# Side-chain replacements in a nanobody against UDP-N-acetylglucosamine kinase

The target is a bacterial UDP-N-acetylglucosamine kinase: MSDPVLHLLAGPNGAGKSTFNARVLSPVTHLPFVNADEIAHARWPGTESVHAYDASKVAAGLRAEFLSARSSFVTETVFSHESKVELVQSAVSAGYLVTLHVIAIPVETAVARVRNRVDQGGHSVPEAKIRERYDRLWPLLRSAIEMVDRAQVYDNSSARRPFRTIARFDRGHLLGQADWPTWLPSALCS

The starting nanobody, numbered sequentially like the target: EVQLVESGGGVVQPGRSLRLSCAASGFPIFNFYMHWVRQAPGKGLEWIGNIDVYLRINYNPSLKSLVTISRDDSTNTLYLQMNSLRAEDTAIYYCARMPGNSGGNLGYLTSWGKGTLVTVSS

Predicted complex (target, then binder):
């Protein structure tokens, strides 16, 4: 039969990954969305931050079950840990068609958006953790771009032009020219 | 060891209601997509519905008015309430653990029970 599909949404805290799924992917793919924050909200409302690790373990187990069954899905991650490169490797080895969607924003935008989200009743991520993850994720994403079938990089720093395409890759090869913003870390652009 | 044991089937008169149970062991059902599926004599598998990890319940549109899925996390048990039963509802009813929200991958089961027979007979 046709190969299973994985859409992997990656980028810093506050990048708009869930919004991208709701507005761009979900209307055309209709695929199940594996999301640790949504699991935490559904299972432990009011105590989500205390159970963040529990929710991430549930999400990891679900991803493993989808991969084992060769069932198509969407998931998201900041992509700041080597285990996410391993996730991509596992999906590729299982014969998935993997599309990586990288949603980029400046670090100060990430901090500001997370702060605003907390002010509106959203879950909290300490600023130091946001900055730490931001620094780690770009070289890991560069590695992932080389491994996946397709990757697309978006600039979501502007409300006027949300999710603006800045680069496209086919099996690790840049298609045409990239429109790299000056603030985007060189680890991704090299 | 993962196990799913269905119960509550039997012979029932048309127009009556019946509640089926699925006792799960070896895993917590609230961490997985849990499904009800049935197979009428001489027919293929028919997906009834599921409850997902986000506590959302999805039904086969053709059966939505006739069935209700629920679960009890404290007893690790999934339920199927069936109302206004007709002869065409005669089938073996299975609960299953499967990834995703629909029965499109019924051939890629992670776990199935042995089923419970419901016979609707006047």
């Amino acid at each position: 039969m046709s190969d299973p599909v994985l859409h992997l949404l990656a980028g810093p805290n506050g990048a708009g990954k869930s919004t991208f799924n709701a507005r761009v992917l979900s209307p055309v793919t209709h695929l199940p969305f594996v999301n640790a924050d949504e699991i935490a909200h559904a299972r432990w409302p009011g105590t989500e931050s205390v159970h963040a690790y529990d929710a991430s373990k549930v999400a990891a187990g679900l991803r493993a079950e989808f991969l084992s069954a060769r069932s198509s899905f969407v998931t998201e991650t900041v992509f700041s840990h080597e285990s996410k490169v391993e996730l991509v490797q596992s999906a590729v080895s299982a014969g998935y068609l993997v599309t990586l969607h990288v949603i980029a924003i400046p670090v100060e935008t990430a901090v500001a958006r997370v702060r605003n989200r907390v002010d509106q009743g959203g879950h909290s991520v300490p600023e130091a953790k946001i900055r730490e993850r931001y620094d780690r994720l770009w070289p890991l994403l560069r590695s992932a771009i080389e491994m996946v079938d397709r990757a697309q990089v978006y600039d979501n720093s502007s409300a006027r032009r949300p999710f603006r395409t800045i680069a496209r890759f086919d099996r690790g090869h840049l298609l045409g020219q990239a429109d790299w913003p000056t603030w985007l870390p060189s680890a991704l652009c090299s | 060891e993962v196990q799913l044991v269905e119960s509550g089937g039997g012979v029932v008169q048309p127009g009556r209601s019946l509640r089926l149970s699925c006792a799960a062991s070896g895993f917590p059902i609230f961490n997985f997509y849990m499904h009800w599926v049935r197979q009428a004599p001489g027919k293929g598998l028919e997906w009834i519905g599921n409850i997902d990890v986000y506590l959302r319940i999805n039904y086969n549109p053709s059966l939505k008015s006739l069935v209700t899925i629920s679960r009890d996390d404290s007893t690790n048990t999934l339920y199927l309430q069936m109302n206004s039963l007709r002869a065409e509802d005669t089938a073996i009813y299975y609960c299953a653990r499967m990834p995703g929200n629909s029965g499109g991958n019924l051939g890629y089961l992670t776990s199935w029970g042995k089923g419970t027979l419901v016979t609707v007979s006047s």

All structures and binding effects here are computed, not measured, and may be mistaken.

(1) F32R replaces a phenylalanine in the binder's CDR1 loop that rests against target E65. Predicted binding is weaker than for the start, which remains the working design. The arginine forms a salt bridge with E65, but binder Y33 loses its contact with target F66, a loss that may outweigh the new charge pair.

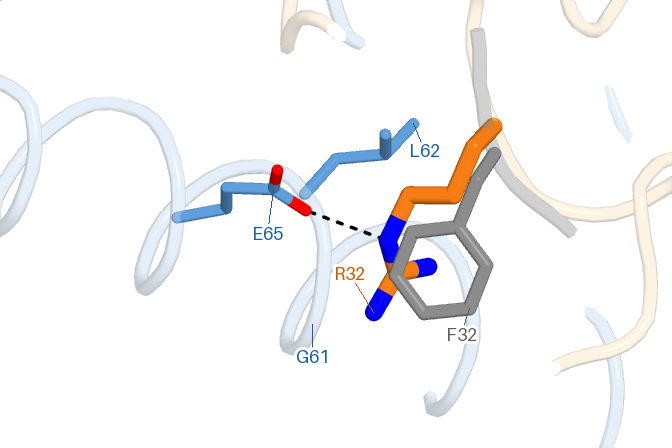
F32R near target G61, L62 and E65, with the old side chain gray, the new one orange and target residues blue. Here and below, any dashes link polar atoms that lie close in one sampled model; some don't hold up in repeat predictions, and the text doesn't count them.

(2) P99T changes a CDR3 proline that lies against target E65, F66 and A69. The variant ranks far worse, and no reliable complex emerges. Proline's compact, rigid ring may both fit this helix surface and hold the loop in shape.

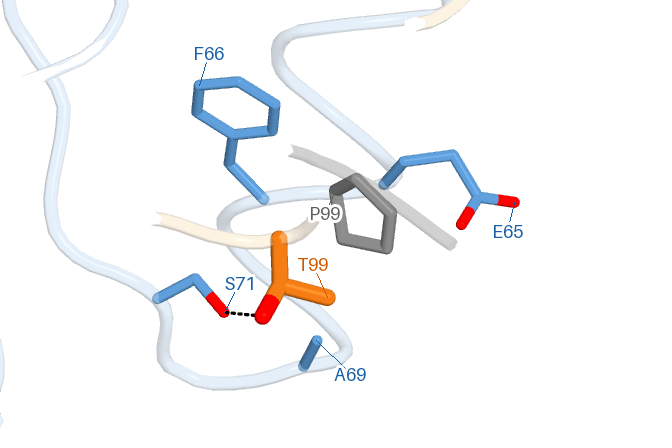
P99T beside target E65, F66, A69 and S71.

(3) N31D alters a CDR1 asparagine that hydrogen bonds to target R43 and touches V58. Predicted binding is essentially unchanged, so N31 stays. Aspartate keeps the V58 contact and makes a salt bridge with R43, perhaps trading one polar interaction for another of similar worth.

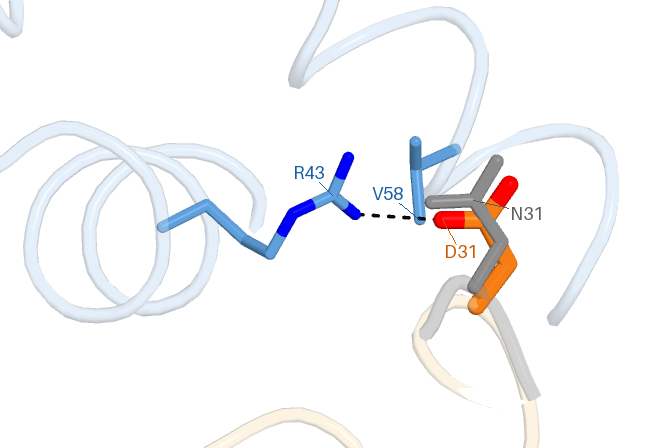
N31D with target R43 and V58.

(4) Y108K replaces a CDR3 tyrosine that only grazes target A69. The change is computed to be favorable and enters the working design. Lysine donates a hydrogen bond to the backbone of target R70, suggesting that its flexible chain reaches a partner the ring cannot.

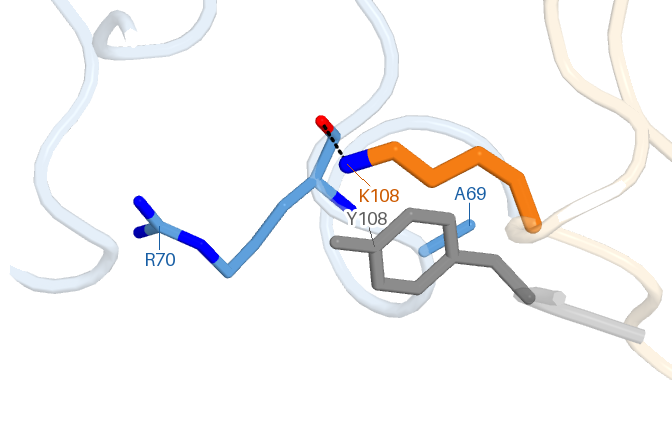
Y108K beside target A69 and R70.

(5) N31D returns, now alongside K108, again replacing the asparagine that contacts target R43 and V58. It ranks about the same and is left out. The R43 salt bridge reappears and binder K108 settles against target A69, with no evident net benefit.

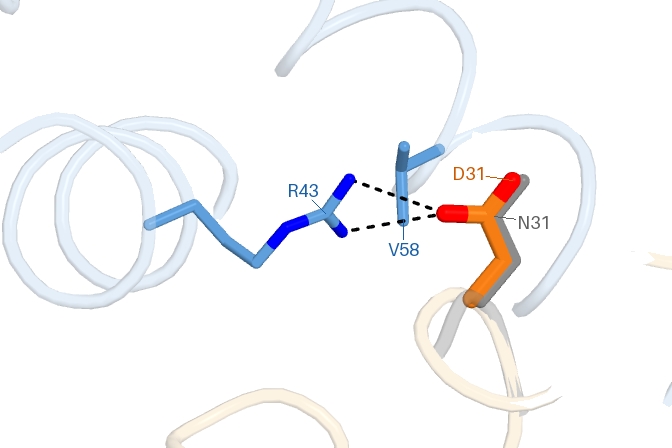
N31D facing target R43 and V58.

(6) Y54R changes a CDR2 tyrosine that hydrogen bonds to the backbone of target F33 and N35 while lying against E38 and I39. Predicted binding is much weaker, and the binder cannot be placed with confidence. Arginine can donate hydrogen bonds, but probably cannot reproduce the fit of a flat ring tipped with a hydroxyl.

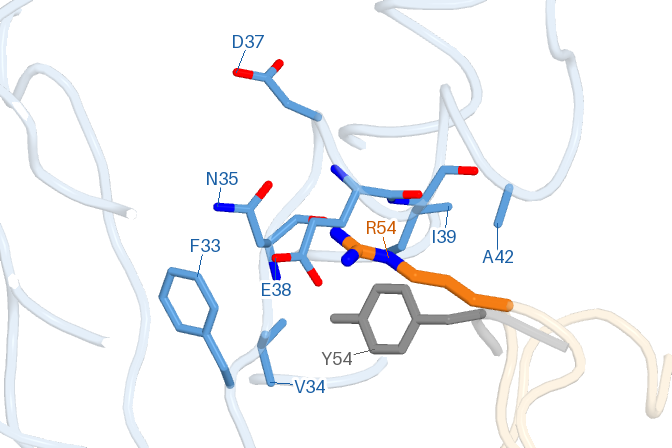
Y54R laid onto the working design's pose, near target F33, N35, E38 and I39.

(7) N31M and R97K come together. Binder N31 contacts target R43 and V58, while R97 in CDR3 leans on target E65 and forms a salt bridge with it. The pair is far inferior by the score, with no dependable bound structure. Methionine lacks asparagine's polar amide, and lysine keeps the charge without arginine's broad hydrogen-bonding head. Either could be responsible.

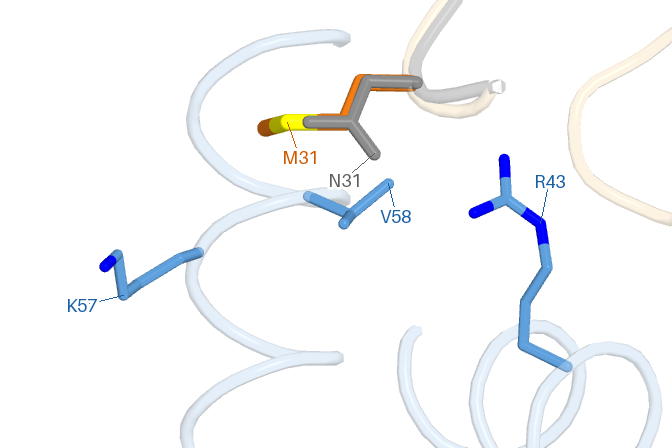
N31M near target R43, K57 and V58.

(8) Y54Q replaces the tyrosine that engages target F33, N35, E38 and I39. This variant ranks worse. Glutamine keeps the F33 backbone bond and the E38 contact but loses N35 and I39. Binder P99 and N105 both gain contact with target S71, apparently too little to compensate for the missing ring and hydroxyl.

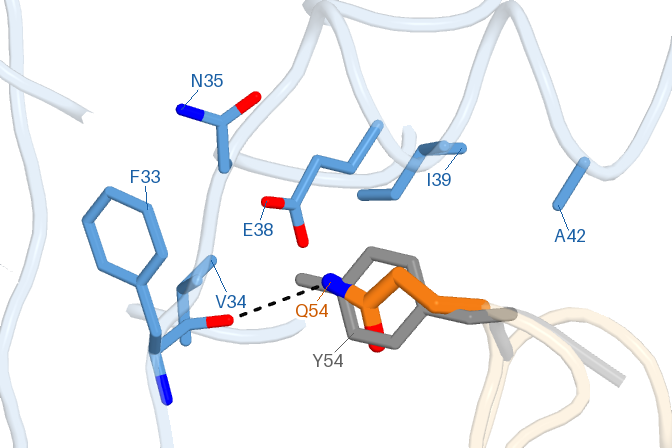
Y54Q among target F33, N35, E38 and I39.

(9) Y54F, R97H and K108V alter the tyrosine bonded to the target's F33 and N35 backbone, the arginine paired with its E65, and the lysine bonded to its R70 backbone. The combination is computed to be strongly unfavorable and yields no trustworthy complex. Weakening polar anchors in separate places is a plausible cause, though their shares cannot be separated.

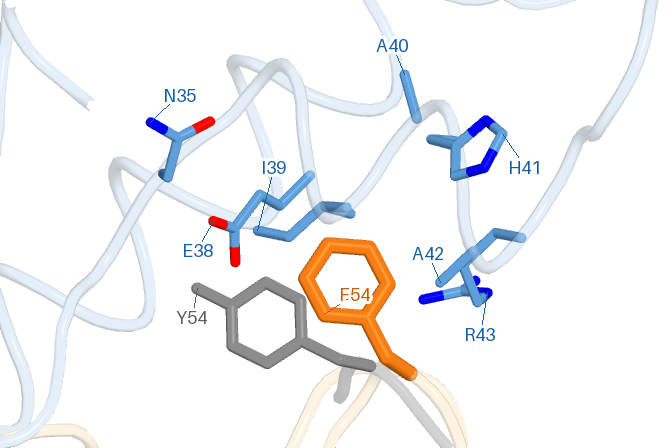
Y54F laid onto the working design's pose, near target N35, E38 and I39.

(10) N31D and F32R change neighboring binder residues, the first touching target R43 and V58, the second E65. Predicted binding is stronger, and both join the working design. D31 pairs with R43 and still touches V58, while R32 forms a salt bridge with E65 and rests on target G61. Separately, N31D is neutral and F32R unfavorable, so the adjacent opposite charges may support each other. However, the lone F32R variant lacks K108, which could also matter.

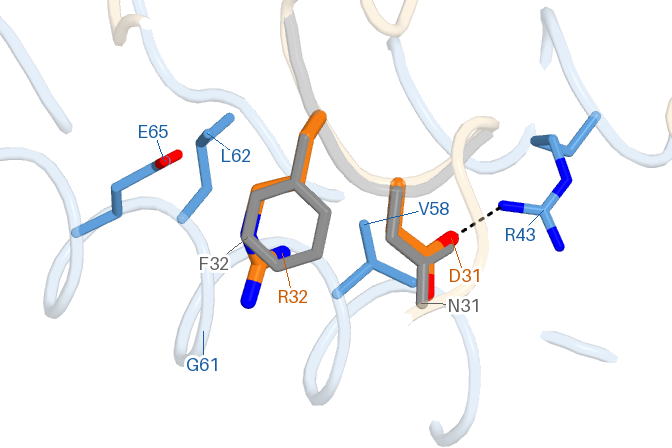
N31D and F32R with target R43, V58, G61 and E65.

(11) V53P, M98G and L109F replace a CDR2 valine touching target L62 and two CDR3 residues with no lasting target contact. The variant is superior by the score, and all three carry forward. P53 still touches L62, G98 brushes target E65, and F109 makes no steady contact. Binder L55 now meets target A42, and binder P99 and K108 reach target S71, although P99 leaves E65. The loops may be settling differently, but no single replacement can take the credit.

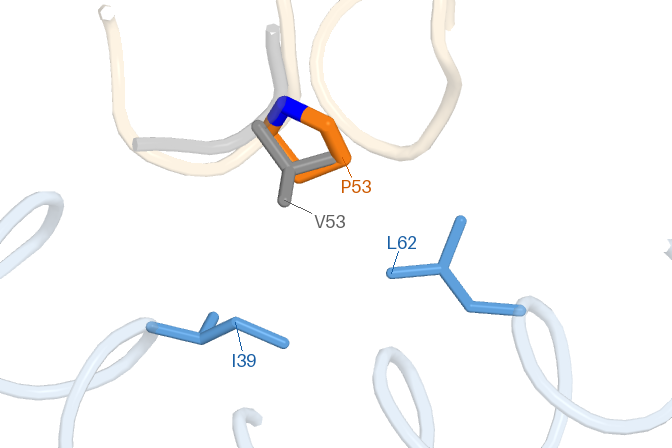
V53P beside target I39 and L62.

(12) R32S, P53A and Y54I change the arginine at target G61 and E65, the proline at L62, and the tyrosine spanning F33, N35, E38 and I39. The result ranks far worse, with its binding position uncertain. Losing the tyrosine's hydrogen bonds may contribute, as may removing a charge and loosening CDR2.

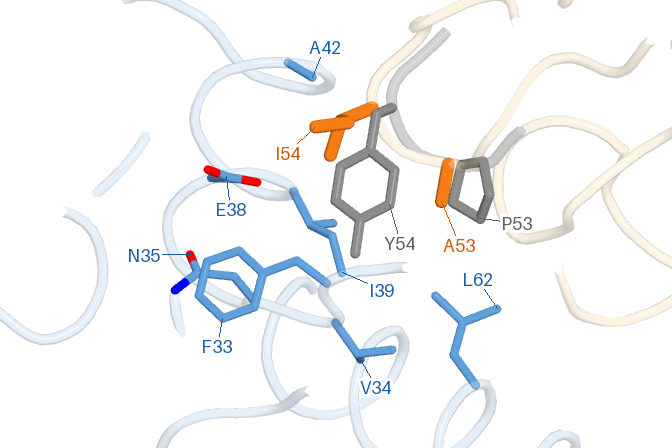
Y54I and P53A near target F33, N35, E38, I39 and L62.

(13) F30A trims a CDR1 phenylalanine that lies against target R43 and hydrogen bonds to it through the binder's backbone. Predicted binding is stronger, so the working design takes A30. The backbone bond survives while the packing disappears. The contacts alone do not explain the gain.

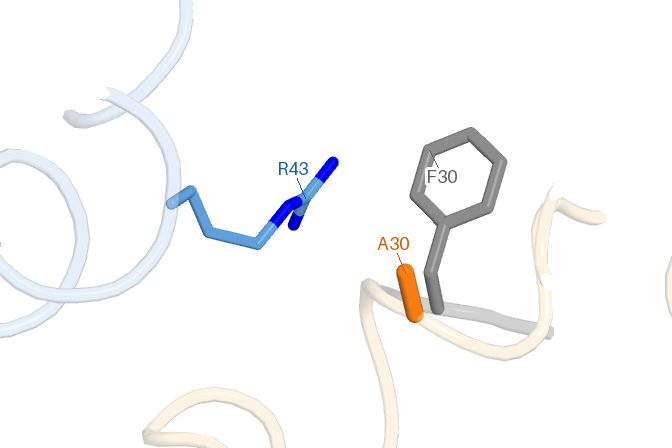
F30A next to target R43.

(14) A30W and P99Y put large aromatics in place of the alanine bonded to target R43 and the proline touching F66, A69 and S71. Together they are computed to be highly unfavorable. W30 keeps the backbone bond and adds packing against R43. Y99 holds F66 and S71 but trades A69 for target P32, and binder K108 no longer nestles against target R70 and S71. Extra bulk may displace CDR3, though neither replacement is isolated.

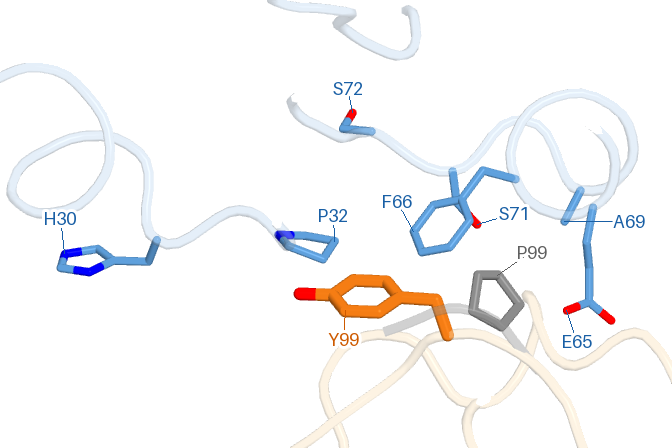
P99Y among target P32, F66, A69 and S71.

(15) P28T replaces a CDR1 proline with no persistent target contact. The ranking hardly moves, and P28 stays. Threonine also finds no steady partner, consistent with a position outside the interface.

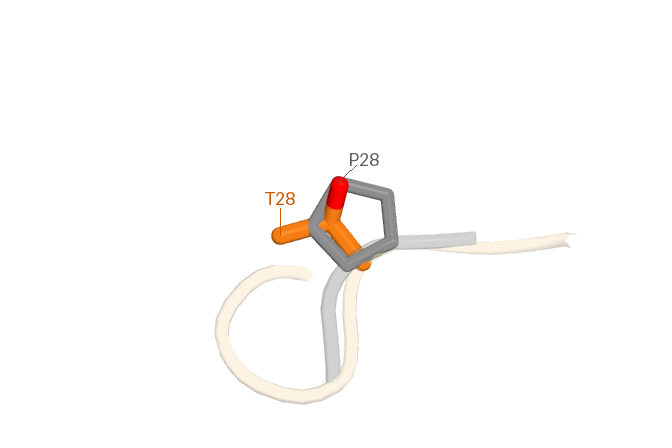
P28T, with no target residue close enough to be drawn.

(16) Y54F, R97N and K108V revisit the binder's links to the target's F33 and N35 backbone, E65, and R70 and S71, respectively. The variant is inferior by the score. F54 still lies against target E38 and I39 but loses the backbone bonds, N97 offers E65 a hydrogen bond instead of a salt bridge, and V108 merely skims target A69. Binder T110 also loses its bond to E65. A new salt bridge from binder R56 to E38 and a contact between binder N101 and target P32 seem unable to offset these losses.

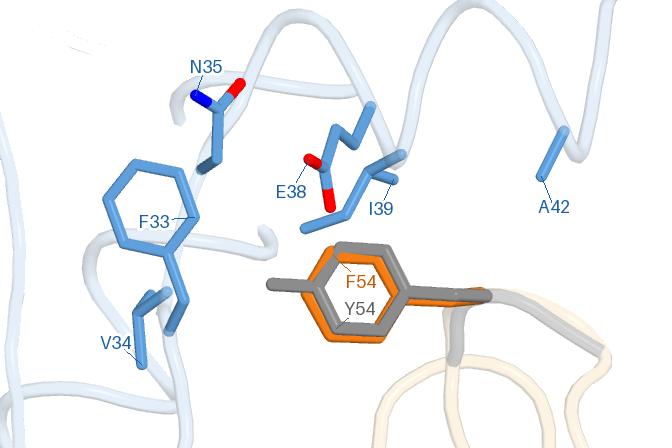
Y54F with target F33, N35, E38 and I39.

(17) T110N changes a CDR3 threonine that hydrogen bonds to target E65. Predicted binding is about level, and the working design keeps T110. Asparagine also bonds to E65, which probably explains the tolerance. Nearby, binder P99 gains packing against E65 as R97 loses it.

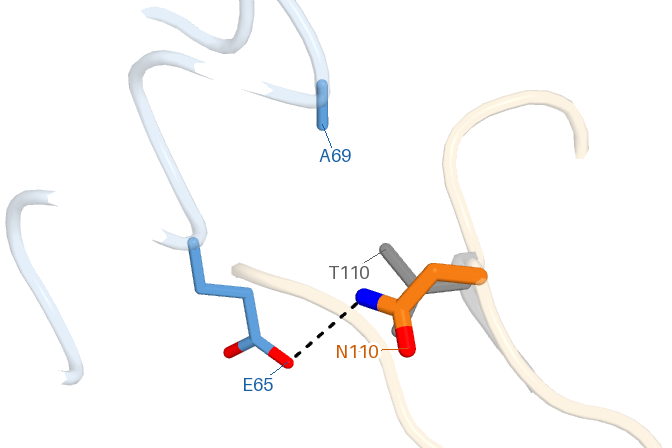
T110N near target E65 and A69.

(18) P53I and Y54Q replace the proline on target L62 and the tyrosine contacting F33, N35, E38 and I39. This pair ranks far worse. I53 touches both I39 and L62, but Q54 retains only the F33 backbone bond. Binder A30 loses its bond to target R43, and K108 its packing against target R70. Y54Q is unfavorable alone in an earlier design, and the larger isoleucine may add to the disturbance.

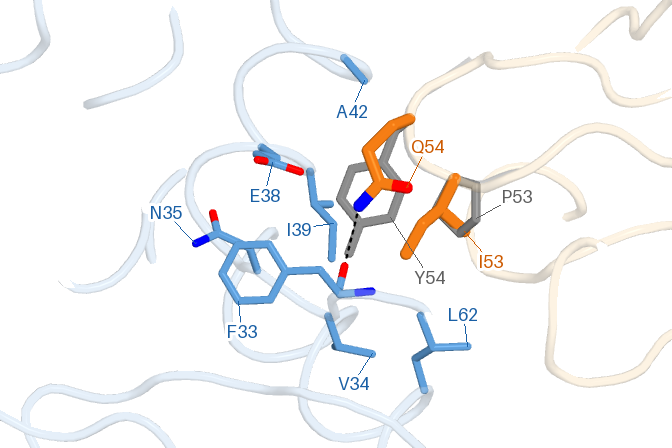
Y54Q and P53I near target F33, N35, E38, I39 and L62.

The best design overall is variant 13, carrying F30A, N31D, F32R, V53P, M98G, Y108K and L109F. It ranks far better than the start, and its interface is predicted with confidence.

Its sequence: EVQLVESGGGVVQPGRSLRLSCAASGFPIADRYMHWVRQAPGKGLEWIGNIDPYLRINYNPSLKSLVTISRDDSTNTLYLQMNSLRAEDTAIYYCARGPGNSGGNLGKFTSWGKGTLVTVSS

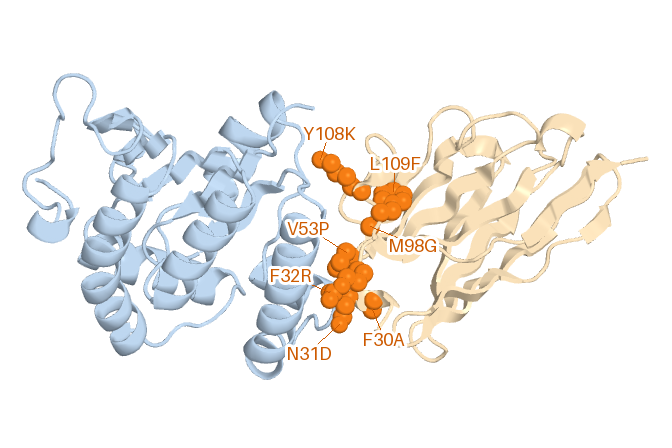
The whole final complex, with the target pale blue, the binder pale orange and side chains that differ from the start as orange spheres.

Against this target, the predictions favor tyrosine at binder position 54, where it lies on target E38 and I39 and bonds to the F33 and N35 backbone. They also favor a compact proline at 99, against target F66, A69 and S71. Binder Y33, P53 and L55 cover nonpolar helix surface around target L62, F66 and A42.

Among the polar contacts, the preferred arrangement gives target E65 an arginine at binder position 97 and a small hydrogen-bond donor, threonine or asparagine, at 110. Lysine at 108 reaches the backbone of target R70. In CDR1, the predictions favor a small A30 bonding to target R43 through its backbone, and D31 and R32 as a pair. D31 matches the charge of R43, while R32 rests on target G61, without its earlier E65 salt bridge in the final model.

The predictions argue against introducing R32 alone and against replacing Y54 or P99. Variants that replace R97 also rank worse, although each carries other changes as well.